# Fitting a minibinder to the strands of a DUF3224 protein

The binder covers a stretch of beta strands and neighbouring loops on its target, a DUF3224 domain-containing protein from Streptomycetaceae. This surface mixes hydrophobic side chains with polar and acidic ones, and the 63-residue minibinder lays two helices against it.

Target sequence: MGAVASGSFELTAFEPVETEEHEGASFGRVRIAKTFTGGLNGRSEVRMLSVGGASGGPASYVAVEHVTGELDGRAGSFVLQHAAWDTTGVTIRVVPGTGAGGLAGITGEFRLAVDESGTHTYVLEYELG

Starting binder: SSESNREFNELFLSMLEDMLKYVQRKREENGGDDKRLEKQEKWVRKQISGLKKRIEEREREEQ

Folding the sequences together gives this model.
């Protein structure tokens, strides 16, 4: 049996910590911070590695994101893993075994979007236990 | 979602544009003297430019 939490988020930091050009590839190591509201109320830190080609802009990235806060009233934390391709999209999943506090045992899938007003939204489909 | 290619590009473009506004606001608050914020703005602008060009090229190829 699963649950669904949804809401919005804001970026509170977006920092290209290191960048490198190497043989036609453009690499970035990026730190992102977020604040979530809605079913998830909390903050996160994202550690991202991105790559783009000679045409510019990101083509792919991987990241881990540590989320801390309350999920549907349960205090705790967990880690999300991101893998993304500009051609096939973004996959974000809870890393099993990383839930802590009231969120021990969490698993799930996470989605991000932007709506017509420019608001960043999310949906977390999850299970405990 | 159902449109994963467009969702990647739209999501990243939206996030980068929001971060550009944030960096510009922070630079204005600091009087424009923060070299780190200047570098961040330049990098973000390059990402936005490259992403927009990619979107345009792919739209032409799909026509």
């Amino acid at each position: 049996m699963g649950a669904v939490a949804s809401g919005s988020f804001e970026l509170t930091a977006f920092e290209p910590v290191e960048t490198e050009e190497h043989e036609g590839a453009s690499f970035g190591r990026v730190r992102i911070a977020k604040t979530f509201t809605g079913g998830l109320n909390g903050r996160s830190e994202v550690r991202m590695l991105s790559v783009g080609g000679a045409s510019g802009g990101p083509a792919s990235y991987v990241a881990v994101e540590h989320v801390t806060g309350e999920l549907d009233g349960r205090a705790g934390s967990f880690v999300l893993q991101h893998a993304a391709w500009d051609t096939t999209g973004v996959t974000i999943r809870v890393v099993p075994g990383t839930g802590a506090g009231g969120l021990a045992g969490i698993t799930g899938e996470f989605r991000l979007a932007v709506d017509e007003s420019g608001t960043h939204t999310y949906v977390l489909e999850y299970e405990l236990g | 979602s159902s449109e994963s290619n467009r969702e990647f590009n739209e999501l990243f473009l939206s996030m980068l544009e929001d971060m550009l506004k944030y960096v510009q606001r922070k630079r204005e608050e600091n009087g424009g003297d923060d070299k780190r914020l200047e570098k961040q703005e330049k990098w973000v602008r390059k990402q936005i430019s490259g992403l927009k060009k990619r979107i345009e090229e792919r739209e032409r190829e799909e026509q």

Structures and outcomes alike are computed, not measured, with each binding change reflecting how a prediction model judges that variant's interface. Every swap is made in the incumbent, the best binder so far.

## The helices along the target's early strands

What happens with Q40D, which puts a shorter, acidic side chain on helix 2?

Prediction: The design is a better predicted binder than the start. Glutamine lies against target E15 and P16, whereas aspartate keeps only P16. Elsewhere, binder M19 reaches target I32, and binder L16 moves from target F14 to P58, so the shorter residue may let the helices settle differently. Q40D is carried forward.

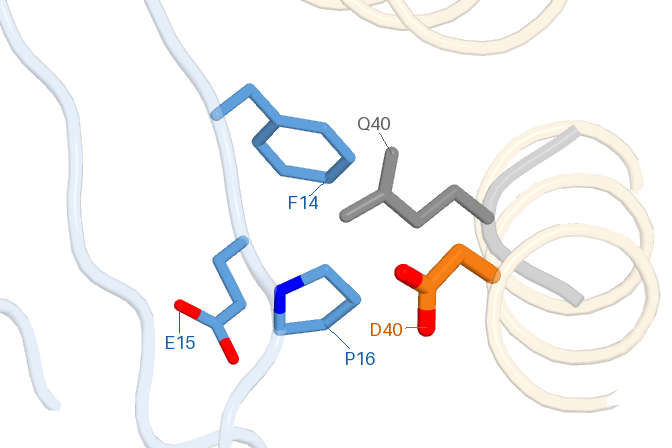
Q40D beside target F14, E15 and P16, with the old side chain gray, the new one orange and target residues blue. These views use one predicted model apiece and draw its polar contacts as dashes; a bond that most other predictions lack is treated as absent in the text.

How does M15N, a polar swap in helix 1, fare?

Prediction: It gives a poorer predicted binder than the incumbent. Methionine rests on target F9 and H120; asparagine hydrogen-bonds to H120 but leaves F9. The bond apparently does not repay the lost hydrophobic packing, and M15 stays.

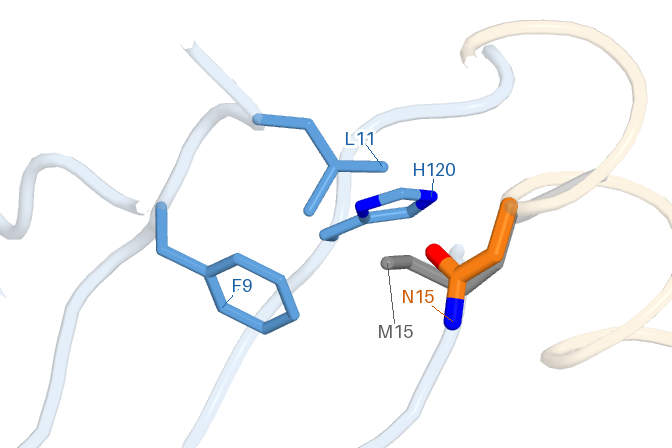
M15N with target F9, L11 and H120.

What if D40N removes the charge at binder position 40?

Prediction: This is a comparable predicted binder. Both side chains touch target P16, suggesting that short length matters more here than charge. The incumbent keeps D40.

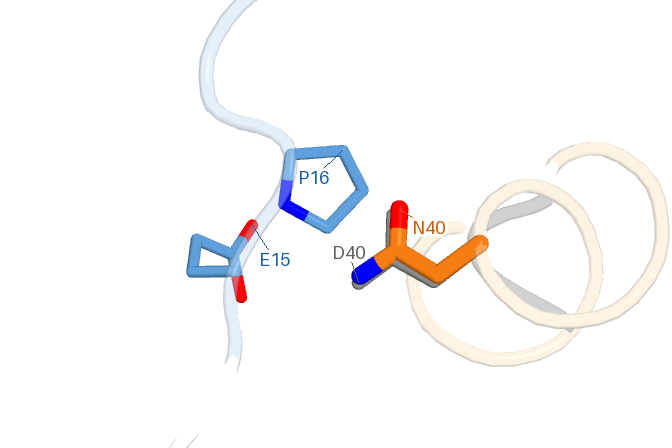
D40N beside target E15 and P16.

What does an aromatic ring do in helix 1, through M19F?

Prediction: The result is a far poorer predicted binder. Methionine fits among target L11, F14 and I32, while phenylalanine touches F14 and P16. A rigid ring probably cannot follow the flexible chain into that hydrophobic cluster, so M19 remains.

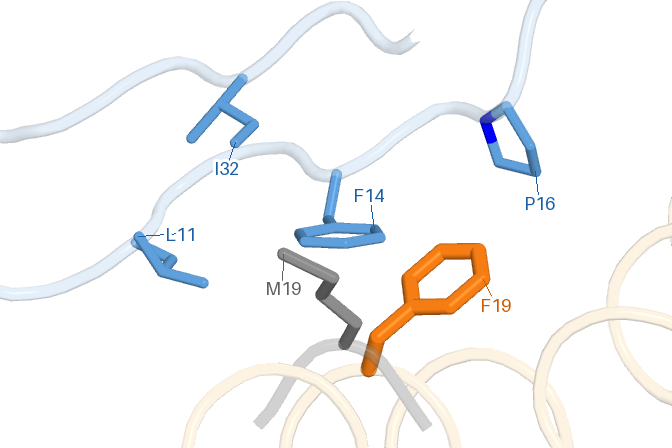
M19F with target L11, F14, P16 and I32.

And D18E, which lengthens the neighbouring acid by one carbon?

Prediction: A poorer predicted binder results, and D18 stays. Aspartate only grazes target L11 and H120, whereas glutamate settles against both. However, binder R36 loses its salt bridge to target E15, which may outweigh the added contact.

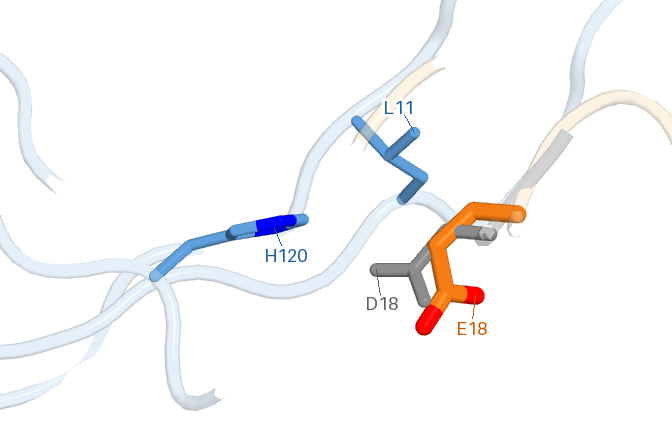
D18E near target L11 and H120.

How does M15Y, a bulkier choice on helix 1, compare?

Prediction: Tyrosine makes a poorer predicted binder and is set aside. It keeps methionine's contacts with target F9 and H120, adds L11, I32 and K34, and hydrogen-bonds to K34. These gains do not explain the outcome.

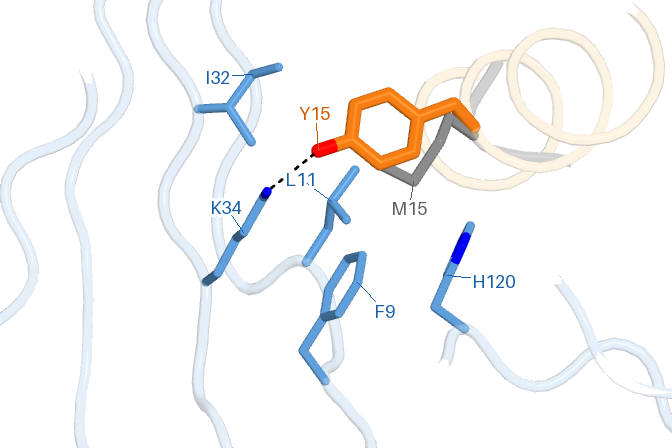
M15Y among target F9, L11, I32, K34 and H120.

What follows when Y22W enlarges a ring further along helix 1?

Prediction: This design is a poorer predicted binder. Tyrosine lies along target L11, T12, A13 and F14. Tryptophan trades the packing against T12 for a hydrogen bond to its backbone, and perhaps fits the strand less snugly. Y22 is retained.

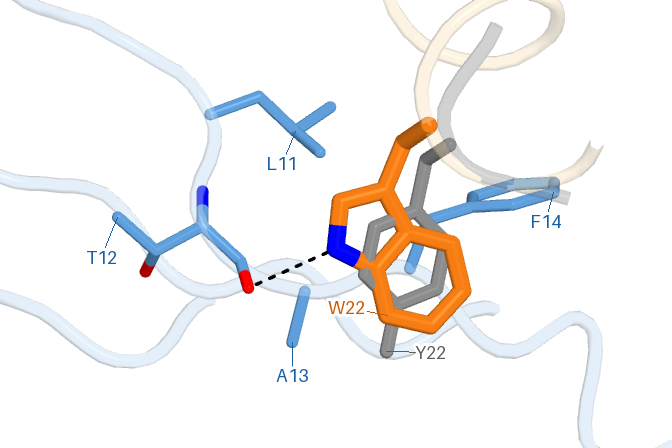
Y22W along target L11, T12, A13 and F14.

Suppose M19V puts a short, branched residue in helix 1: what then?

Prediction: It is a much poorer predicted binder and is dropped. Valine retains target F14 but misses L11 and I32, just as phenylalanine does. Both swaps also separate binder L16 from target P58. Their shared losses suggest that methionine's reach helps seat the helix.

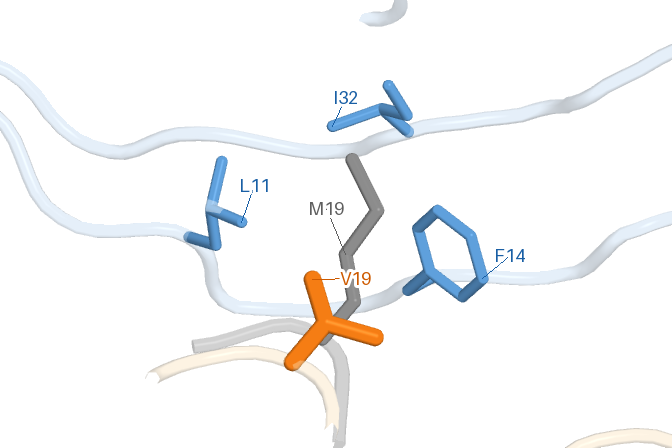
M19V with target L11, F14 and I32.

One helical turn on, what is the effect of V23L?

Prediction: Leucine yields a poorer predicted binder, so valine stays. Valine sits against target F14, which leucine merely brushes, and binder M15 and Y22 lose target F9 and T12, respectively. The extra bulk may nudge helix 1 out of place.

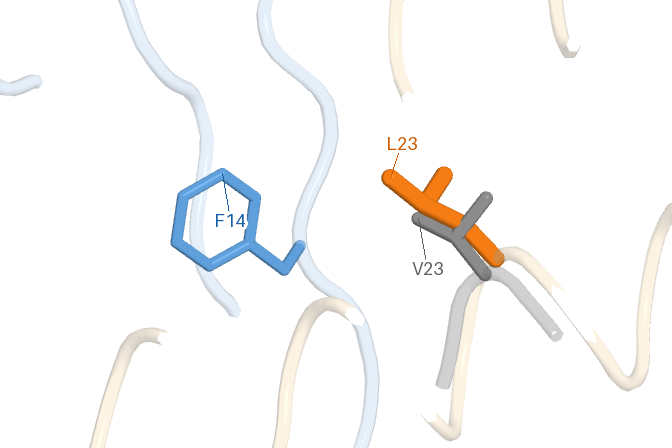
V23L beside target F14.

## Helix 1 between the strands and loops

What comes of F12M, which replaces a helix 1 ring with a flexible chain?

Prediction: Methionine makes a better predicted binder. It touches target P58 and Y61, as phenylalanine does. Nearby, binder F8 gains target P58, and binder N5 exchanges contact with target T87 for a hydrogen bond to the D86 backbone. Flexibility may help these neighbours settle. The incumbent is now Q40D+F12M.

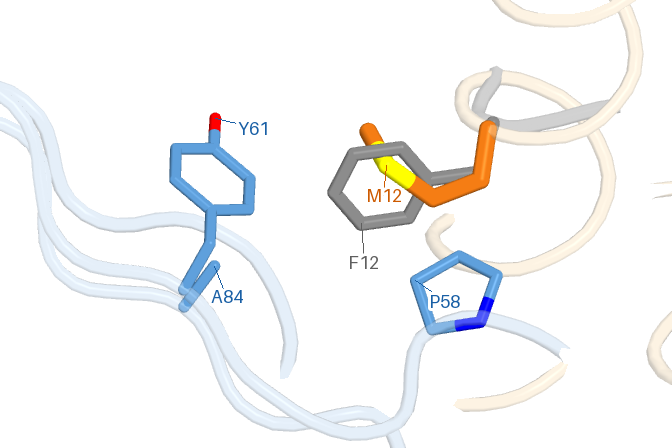
F12M with target P58, Y61 and A84.

How does Y22W behave in this new background?

Prediction: Again it is a poorer predicted binder and is not kept. The same exchange of packing for a backbone hydrogen bond occurs at target T12, suggesting a local preference for tyrosine.

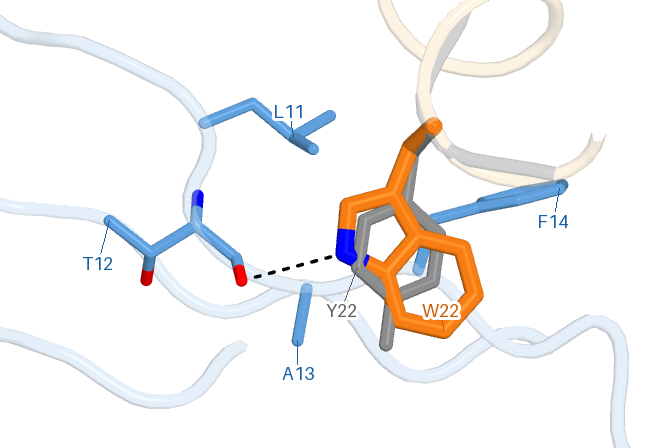
Y22W beside target L11, T12, A13 and F14.

What if D18F turns an acid on helix 1 into a hydrophobic ring?

Prediction: The swap produces a poorer predicted binder. Where aspartate skims target L11 and H120, phenylalanine covers L11, T12 and F14. It seems to crowd its neighbours: binder M19 loses target L11 and I32, and binder M15 loses target H120. D18 remains.

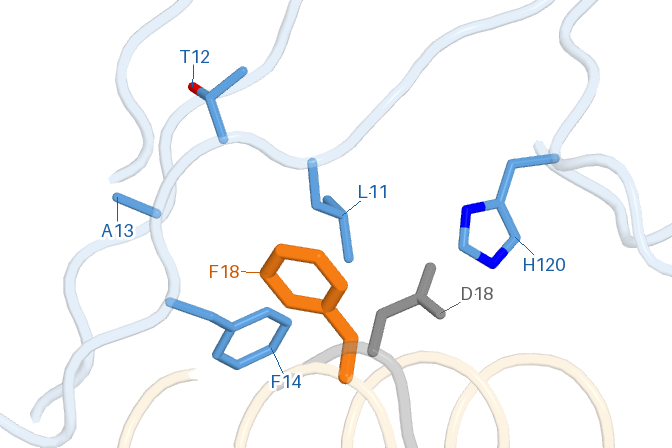
D18F with target L11, T12, A13, F14 and H120.

Early in helix 1, how does the smaller, more polar ring of F8H do?

Prediction: It is about as good a predicted binder as the incumbent. Phenylalanine meets target P58, A84, W85, D86 and G89; histidine shifts to T87, T88, G89 and V90. This region appears to accept either placement, and F8 is kept.

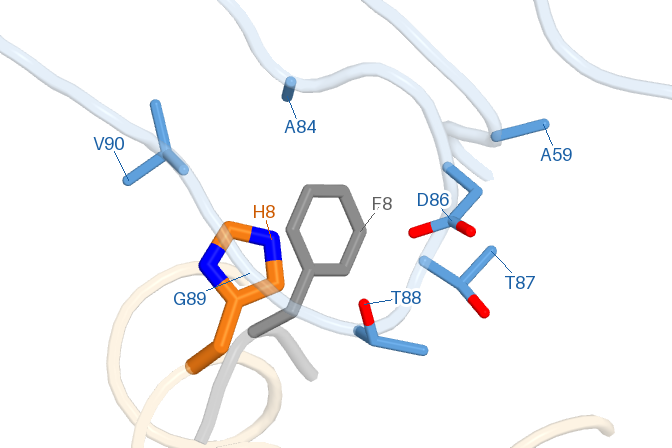
F8H near target A59, A84 and D86 through V90.

And a larger ring at the same position, F8W?

Prediction: Tryptophan gives a similar predicted binder, leaving the incumbent unchanged. It keeps most of phenylalanine's contacts and spreads onto target A59, S60, Y61 and V90. The wider footprint brings no evident advantage.

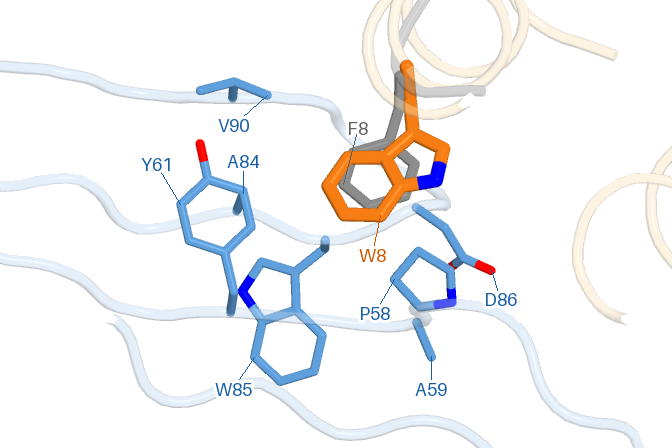
F8W among target P58, A59, Y61, A84, W85, D86 and V90.

## The polar rim

What happens when K46S removes a positive charge from helix 2?

Prediction: The design is neither a better nor a poorer predicted binder, and K46 stays. Lysine forms a salt bridge with target E21, while serine finds no lasting partner. Competition from water may make that ion pair worth little. Binder M19 also loses target L11, without apparent cost.

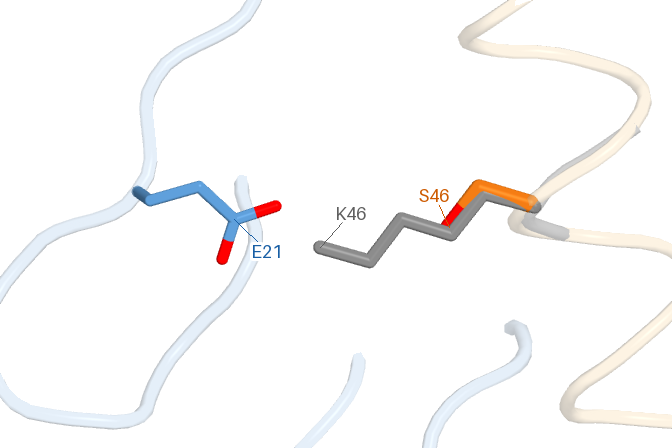
K46S beside target E21.

How about K39N, at another helix 2 lysine?

Prediction: A roughly equal predicted binder emerges, and the swap is not adopted. Lysine hardly reaches target T19 and asparagine makes no consistent contact, so there is probably little to lose.

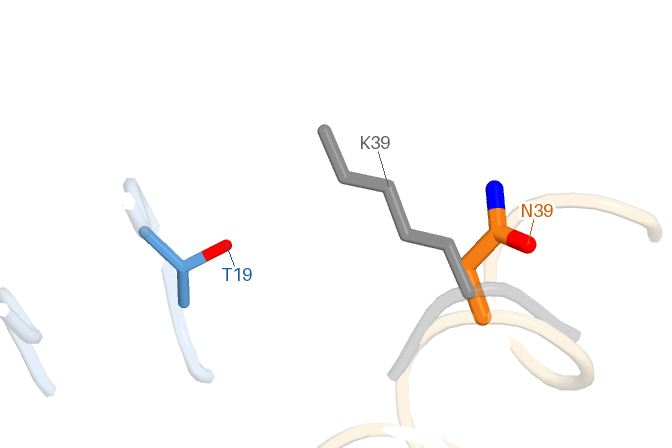
K39N near target T19.

What does N5H do near the start of helix 1?

Prediction: As a predicted binder, it is about level with the incumbent, which keeps N5. Asparagine's hydrogen bond to the target D86 backbone gives way to histidine resting against D86 and T87, plausibly an even trade.

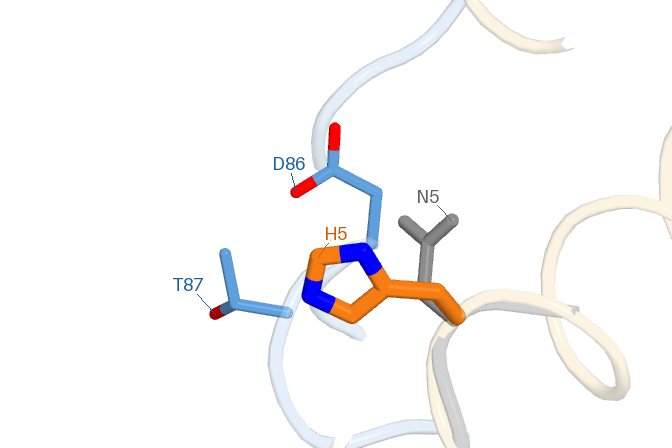
N5H with target D86 and T87.

## The whole interface

The best design overall is Q40D+F12M, a far better predicted binder than the start, with a confidently modelled interface.

Final sequence: SSESNREFNELMLSMLEDMLKYVQRKREENGGDDKRLEKDEKWVRKQISGLKKRIEEREREEQ

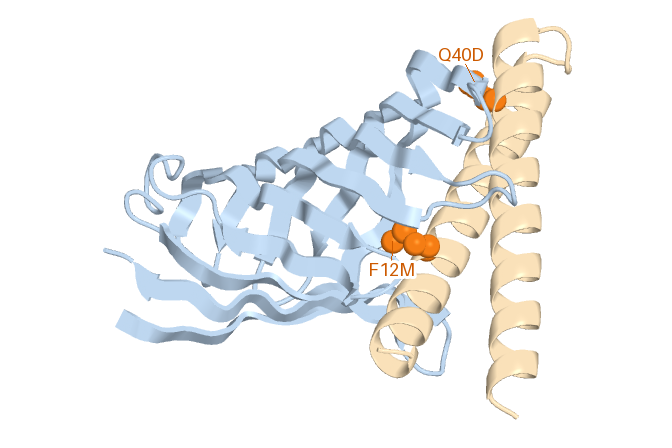
The final complex, with the target pale blue, the binder pale orange and the Q40D+F12M side chains as orange spheres.

The predictions favor flexible hydrophobic side chains along binder helix 1. The clearest case is M19, which reaches target L11, F14 and I32; both a ring and a short branch cost heavily there. Methionine is also preferred at binder position 15, against target F9 and H120, and at position 12, against target P58 and Y61. Binder Y22, V23 and D18 each do better than the larger replacements tried.

On helix 2, the predictions favor a short aspartate or asparagine at position 40, beside target P16. Binder W43 lies over target F14 and P16, and binder R36 and R54 pair with target E15 and D86, though no swap tests their importance. Binder position 8 accepts several aromatic rings, while positions 5, 39 and 46 tolerate the polar swaps tried. Above all, the predictions argue against shortening the methionines at positions 15 and 19, or adding bulk at or beside them simply to collect more contacts.